Interviewer: The target is a HEPN domain-containing protein: MTAQKIHLEKIKEHLQELKDAIAIGIEQRSATIGFHTSACAIDLIELYLHKTGKIPIGMQVKHEWFKRPKPGQKILPLAERNLKSDFPHKLAIIELLYSLEEKRNKLIYGHSTPPEIKQTLETFEKLQHILTEMLTAAGENFENAND

The starting nanobody is: QVQLVESGGGSVQAGGSLRLSCAASGNTSIGMLFGWFRQAPGKEREGVAALDSLDGTTYYADSVKGRFTVSLDNAKNTVYLQMNSLKPEDTALYYCAASSNPLLGNKLDPGSYHYWGQGTQVTVSA

Backbone model:
């Protein structure tokens, strides 16, 4: 099984967990939503970066890279230090990943309101849309589920 | 860069059947939502049927339940709409659409879809 096929299988698993969590109820599954939106977004960008040769073979993308720098921070953000290559929509993708990471901890470890949980899902769907278009442009062909 | 090409439209008498096809190229979405929409002259585009490719879940407008069936052939990357027991009210330009954002929103809302075909005409005569 290729590394690309493993990424695709993990992305499918995360998407199915999110679909199931929404069907159960976003209030009852906020930790599940926080975890799987983060993991899926990371798997999507990691797949793109490997497929296009933008990161070294074997390198893993970490959600922690997308902690938004504090105002006045002098140390270069981890996302900038680790993602030096250029790619389409890079600034928009990084901003969405920052926004997702900020909400992740509250969903997993704290208390989140239904609007906050829905905002996390909306942020993830924007990422999914952009990254899927980029993967399509890079020649990625996903297997779809059969009945 | 998902491209969608519809085919299979035509004229048929009421009570007849037609099968629409939508060939998708560049389809990369895990969990891509495929939808069939229709637009009669002077009316807004409306959702007819949808299929979530993640797990095969289907959705139907009440007006077509029991008469229309949406399906996916992964080997051909083609979505089908089987239309049975056709009525003059089903006369419309039929569009195939796709979305990579299947988690939220109404599956039959055109605003949830990012890619659109050019349409194929279905005409049902009395």
């Amino acid at each position: 099984m290729t590394a690309q096929k493993i990424h695709l299988e993990k992305i499918k698993e995360h998407l199915q967990e999110l679909k199931d969590a929404i069907a159960i109820g976003i209030e009852q599954r906020s930790a599940t939503i926080g975890f799987h939106t983060s993991a899926c977004a990371i798997d999507l960008i990691e797949l793109y970066l490997h497929k296009t040769g933008k990161i070294p073979i074997g390198m893993q993308v970490k959600h922690e890279w997308f902690k938004r720098p504090k105002p006045g921070q002098k140390i270069l953000p981890l996302a900038e230090r680790n993602l030096k290559s250029d790619f389409p929509h890079k600034l928009a993708i990084i901003e969405l990943l920052y926004s997702l990471e900020e909400k992740r901890n509250k969903l997993i470890y704290g208390h989140s309101t239904p609007p906050e949980i829905k905002q996390t899902l909306e942020t993830f769907e924007k990422l999914q849309h952009i990254l899927t278009e980029m993967l399509t442009a890079a020649g990625e062909n996903f297997e779809n589920a059969n009945d | 860069q998902v491209q969608l090409v519809e085919s299979g439209g035509g004229s048929v008498q009421a009570g007849g059947s037609l099968r629409l096809s939508c060939a998708a190229s560049g389809n990369t979405s895990i969990g891509m939502l495929f939808g069939w929409f229709r637009q009669a002259p002077g009316k807004e585009r409306e959702g007819v049927a949808a299929l979530d490719s993640l797990d095969g879940t289907t959705y139907y407008a009440d007006s077509v339940k029991g008469r229309f069936t949406v399906s996916l052939d992964n080997a051909k990357n083609t979505v089908y709409l089987q239309m049975n027991s056709l009525k003059p009210e089903d006369t419309a330009l039929y569009y195939c659409a796709a979305s990579s954002n299947p988690l939220l929103g109404n599956k039959l809302d055109p605003g949830s879809y990012h890619y659109w075909g050019q349409g194929t005409q279905v005409t049902v005569s009395a």

Designer: All structures and binding effects here are predictions, not measurements, and may be mistaken.

Interviewer: The nanobody mutations M32F and G111S would impair recognition of the target. True?

Designer: Not true; predicted recognition stays steady, so the starting design remains the parent. In CDR1, F32 reaches target T132, where M32 had no lasting contact, while position 111 stays out of the interface. Gains elsewhere in CDR1 may be offset by lost CDR3 contacts with target E122 and E125.

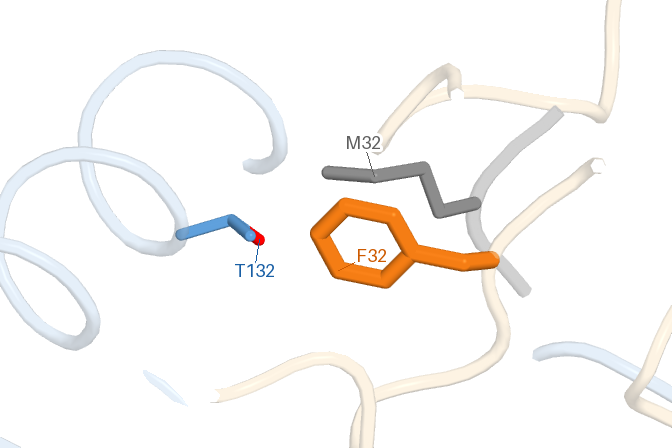
M32F beside target T132, with the old side chain gray, the new one orange and target residues blue. In every panel, a dashed line is a polar contact in that particular model; the description keeps to bonds found in a majority of the models.

Interviewer: Would the N27D, L103F variant be a stronger or a weaker candidate?

Designer: Much weaker, it seems, with no reliable binding pose predicted. N27 had no stable contact, but L103 in CDR3 nestled among target L18, K19, I22, F124 and E125. A rigid ring may not fit there, though the mutations' effects can't be separated.

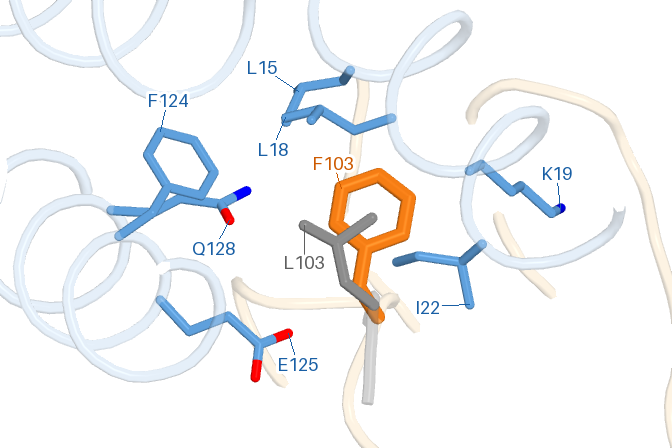
L103F, overlaid on the parent's pose, among target L18, K19, I22, F124 and E125.

Interviewer: Does M32F alone represent an improvement?

Designer: No; modelled binding is neither better nor worse, and the parent stays. F32 only grazes target T132, and binder L103 again loses its backbone hydrogen bond to target E125.

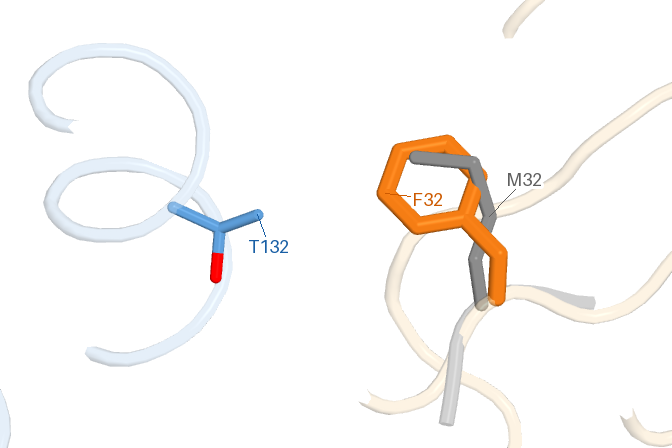
M32F beside target T132.

Interviewer: Assess whether D52W with P102N damages binding.

Designer: It does; predicted binding suffers. In CDR2, D52's salt bridge to target K19 gives way to tryptophan packing, while position 102 still just brushes target E125. The pose shifts, bringing binder D55 near the like-charged target D20. Poorer charge pairing is a plausible cause.

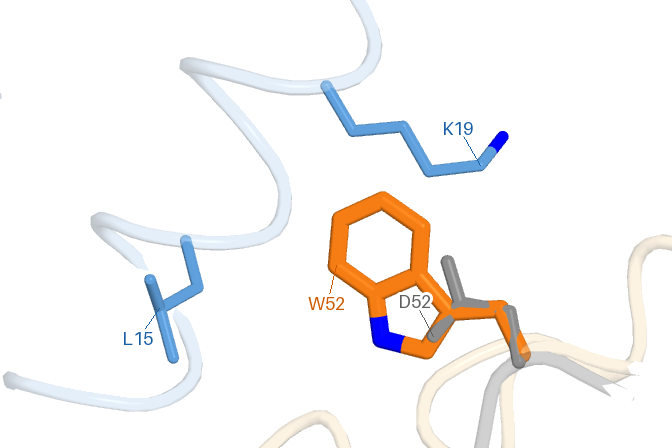
D52W with target L15 and K19.

Interviewer: L54F would impair recognition. True?

Designer: True, severely, according to the prediction. L54 in CDR2 rested against target L15 and Q16, and with phenylalanine no dependable pose emerges. That helix surface may lack room for the ring.

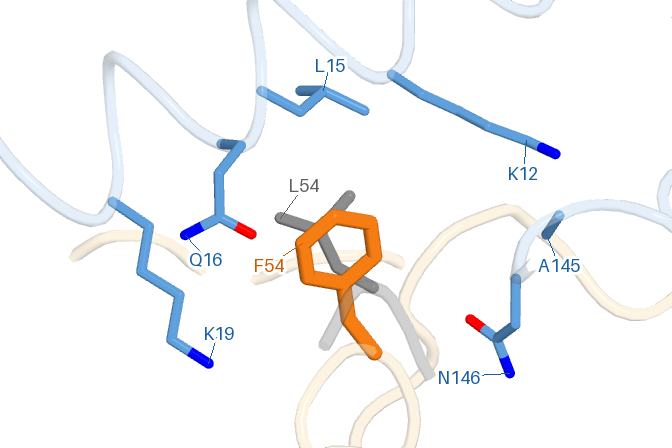
L54F with target K12, L15, Q16 and K19.

Interviewer: Would I30L with G31L make a stronger or a weaker candidate?

Designer: Stronger, by prediction, and it becomes the parent. CDR1 position 30 keeps target L8 but trades L15 and F142 for T132 and L135. L31 makes no lasting contact. The pose shifts, and binder M32 now lies against target K12 and L15. Replacing a flexible glycine may reshape the loop, but either mutation could be responsible.

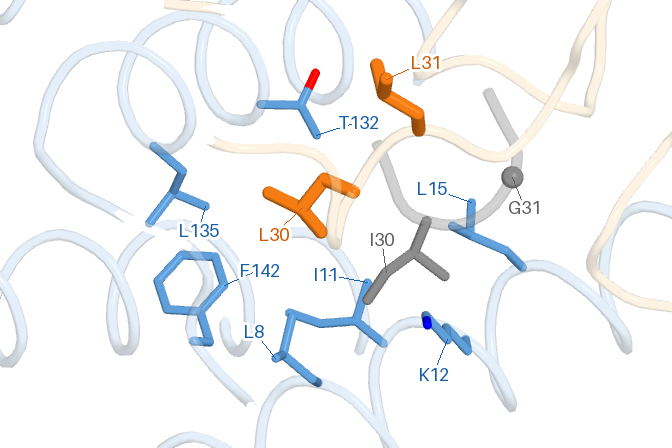
I30L and G31L with target L8, L15, T132, L135 and F142.

Interviewer: Does M32F with N101G improve on that parent?

Designer: Yes, a predicted improvement, and both carry forward. F32 keeps methionine's contacts with target K12 and L15, and position 101 in CDR3 remains marginal. Binder L30 gains target I11 and L44, and binder V2 gains target T136. Better hydrophobic packing may outweigh the hydrogen bonds lost elsewhere, though neither mutation can claim sole credit.

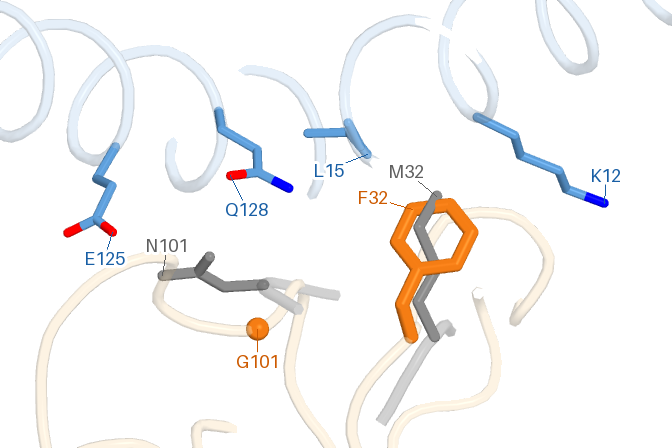
M32F and N101G with target K12, L15, E125 and Q128.

Interviewer: Assess whether L103V damages binding.

Designer: It does; computed binding suffers badly. Leucine lay against target L18, I22, F124 and E125, with a backbone hydrogen bond to E125. Valine holds none of these, probably because it is too short.

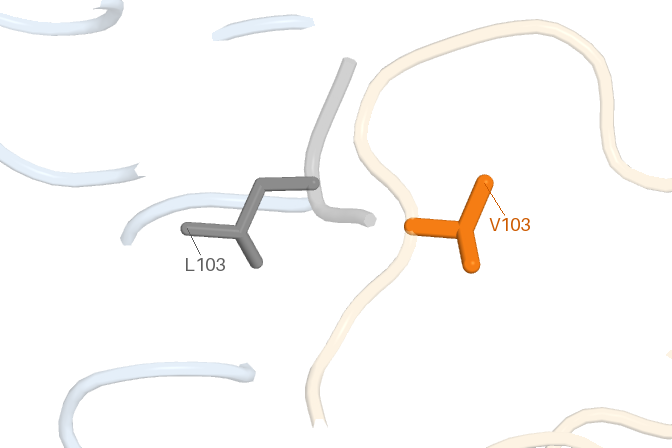
L103V, with the parent overlaid on the new pose and no target residue near enough to show.

Interviewer: L31G with P102I would impair recognition. True?

Designer: True; predicted recognition falls sharply. P102 only skimmed target E125, whereas I102 meets target F124 and hydrogen bonds to Q128 through its backbone. Meanwhile, position 31 loses its faint touch on target T132, and binder V2, N27 and F32 lose contacts. With gains as well as losses, the contacts don't clearly explain so large a drop.

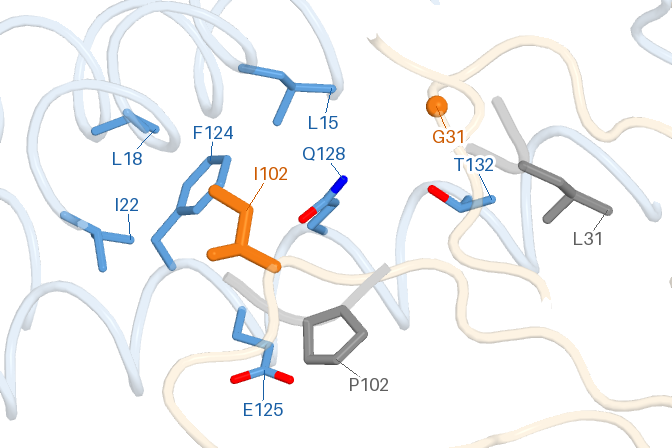
P102I and L31G with target F124, E125, Q128 and T132.

Interviewer: Would the L54S, D55E variant be stronger or weaker?

Designer: Far weaker, the prediction suggests. Position 54 exchanges packing against target K12 for a hydrogen bond to target K19. E55 touches that lysine but lacks D55's salt bridge. Either loss could matter, and keeping a charge doesn't guarantee keeping its pairing.

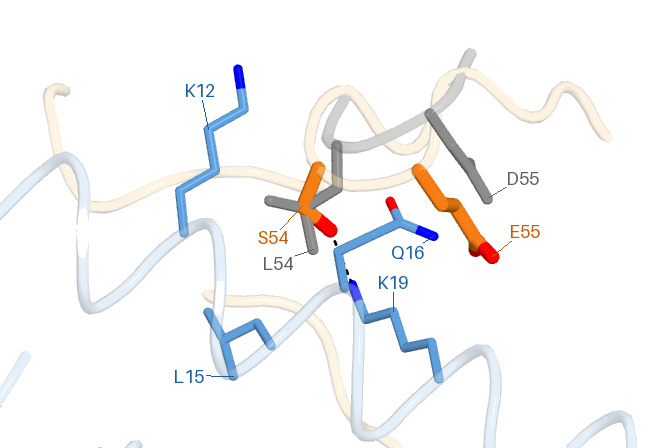
L54S and D55E with target K12, L15, Q16 and K19.

Interviewer: Does D52K with L104D represent an improvement?

Designer: No, a large predicted regression, without a trustworthy pose. D52 paired with target K19, which a lysine would likely repel. L104 in CDR3 covered target I22 and L121, a greasy patch near acidic E125 that should suit aspartate poorly.

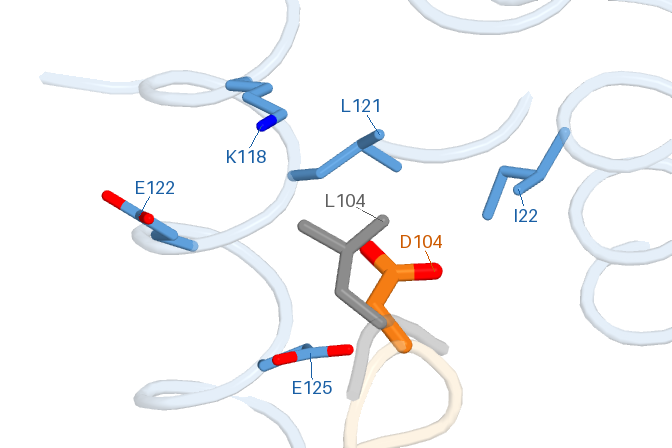
L104D, overlaid on the parent's pose, near target I22, L121, E122 and E125.

Interviewer: Assess whether L103A damages binding.

Designer: It does; expected binding suffers greatly. Alanine gives up target L18, I22 and F124 and scarcely reaches E125. As with valine, being nonpolar seems insufficient without leucine's reach.

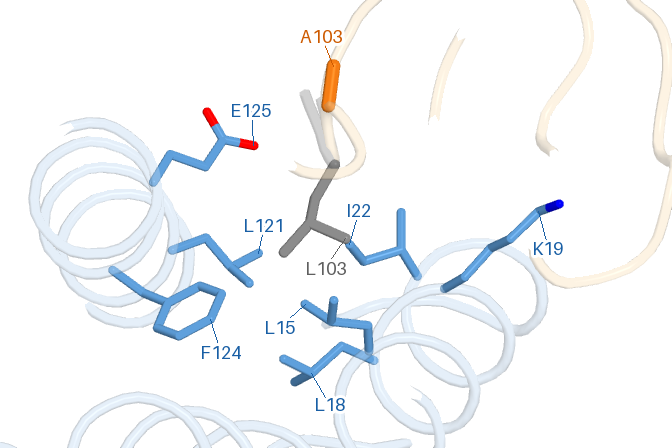
L103A with target L18, I22, F124 and E125.

Interviewer: P102S would impair recognition. True?

Designer: Not true; predicted recognition improves, making this the new parent. Serine, like proline, only brushes target E125, and binder L104 loses its backbone hydrogen bond to that residue. The contacts don't explain the gain.

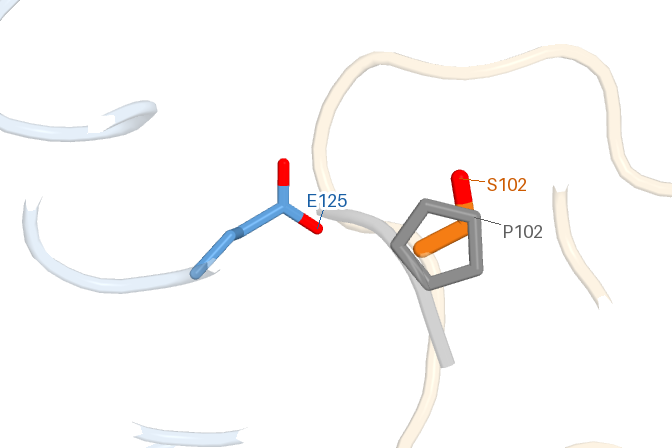
P102S beside target E125.

Interviewer: Would S29Y with L30K be a stronger or a weaker candidate?

Designer: Much weaker, it seems, as no convincing pose is predicted. S29 leaned on target L8, and L30 sat among target L8, I11, L44 and L135. Burying a charge there is probably costly, though tyrosine's bulk may contribute.

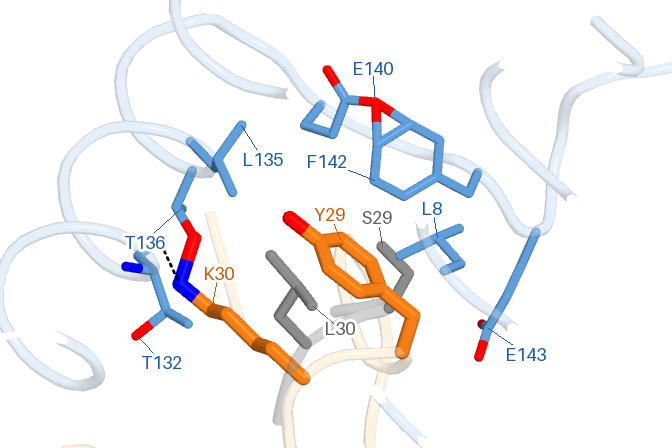
L30K and S29Y with target L8, T132, L135 and F142.

Interviewer: Does S29L with F34Y improve binding?

Designer: No; predicted binding is about the same, so neither is kept. L29 contacts target L8 as serine did, and CDR1 position 34 has no stable target contact with either ring.

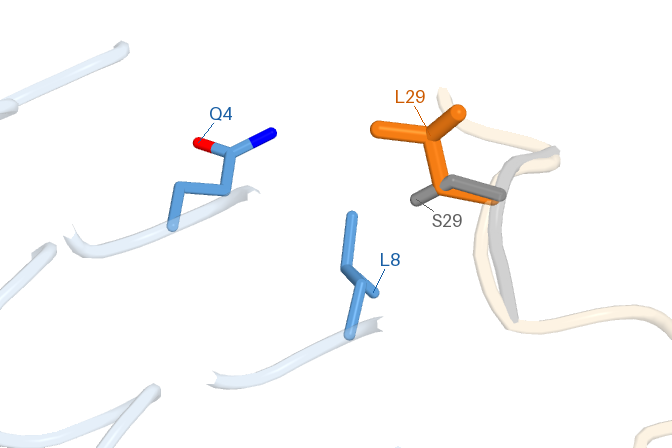
S29L with target Q4 and L8.

Interviewer: Assess whether S102Y with L103K damages binding.

Designer: It does; modelled binding suffers heavily. The pose shifts, Y102 reaches target L15 and K19, and K103 forms a salt bridge with target E125. But leucine's packing against target L18, I22 and F124 disappears, and the new contacts apparently can't compensate.

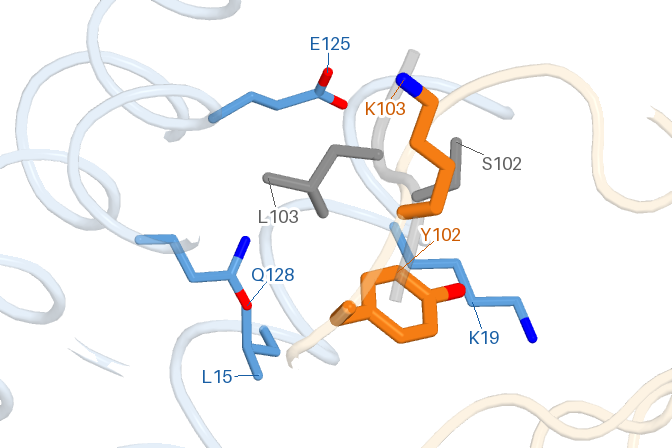
L103K and S102Y, with the parent overlaid on the new pose, near target L15, K19, E125 and Q128.

Interviewer: Which design comes out best overall?

Designer: The one carrying I30L, G31L, M32F, N101G and P102S. It is predicted to bind far better than the start, with a confidently modelled interface: QVQLVESGGGSVQAGGSLRLSCAASGNTSLLFLFGWFRQAPGKEREGVAALDSLDGTTYYADSVKGRFTVSLDNAKNTVYLQMNSLKPEDTALYYCAASSGSLLGNKLDPGSYHYWGQGTQVTVSA

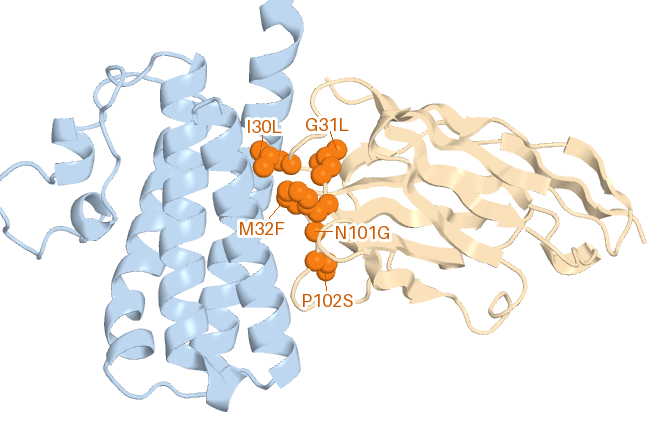
The final complex, with the target pale blue, the binder pale orange and side chains that differ from the start as orange spheres.

Interviewer: What does this target want from a binder?

Designer: The predictions favor hydrophobic side chains fitted against its helices. In CDR3, L103 covers target L18, I22 and F124, while L104 covers target I22 and L121. In CDR1, L30 joins target L8, I11, L44 and L135. Binder F32 and L54 share target K12 and L15. Alongside that packing, binder D52 and D55 form salt bridges with target K19, supported by a hydrogen bond from binder T57.

The favored design also has L31 and small residues at binder positions 101 and 102, perhaps for loop shape, though only serine's benefit at 102 is isolated.

The predictions argue most directly against shortening binder L103 or putting phenylalanine at 54. Paired mutations also suggest avoiding a ring at 103, charges at 30, 103 or 104, and loss of the aspartates facing target K19.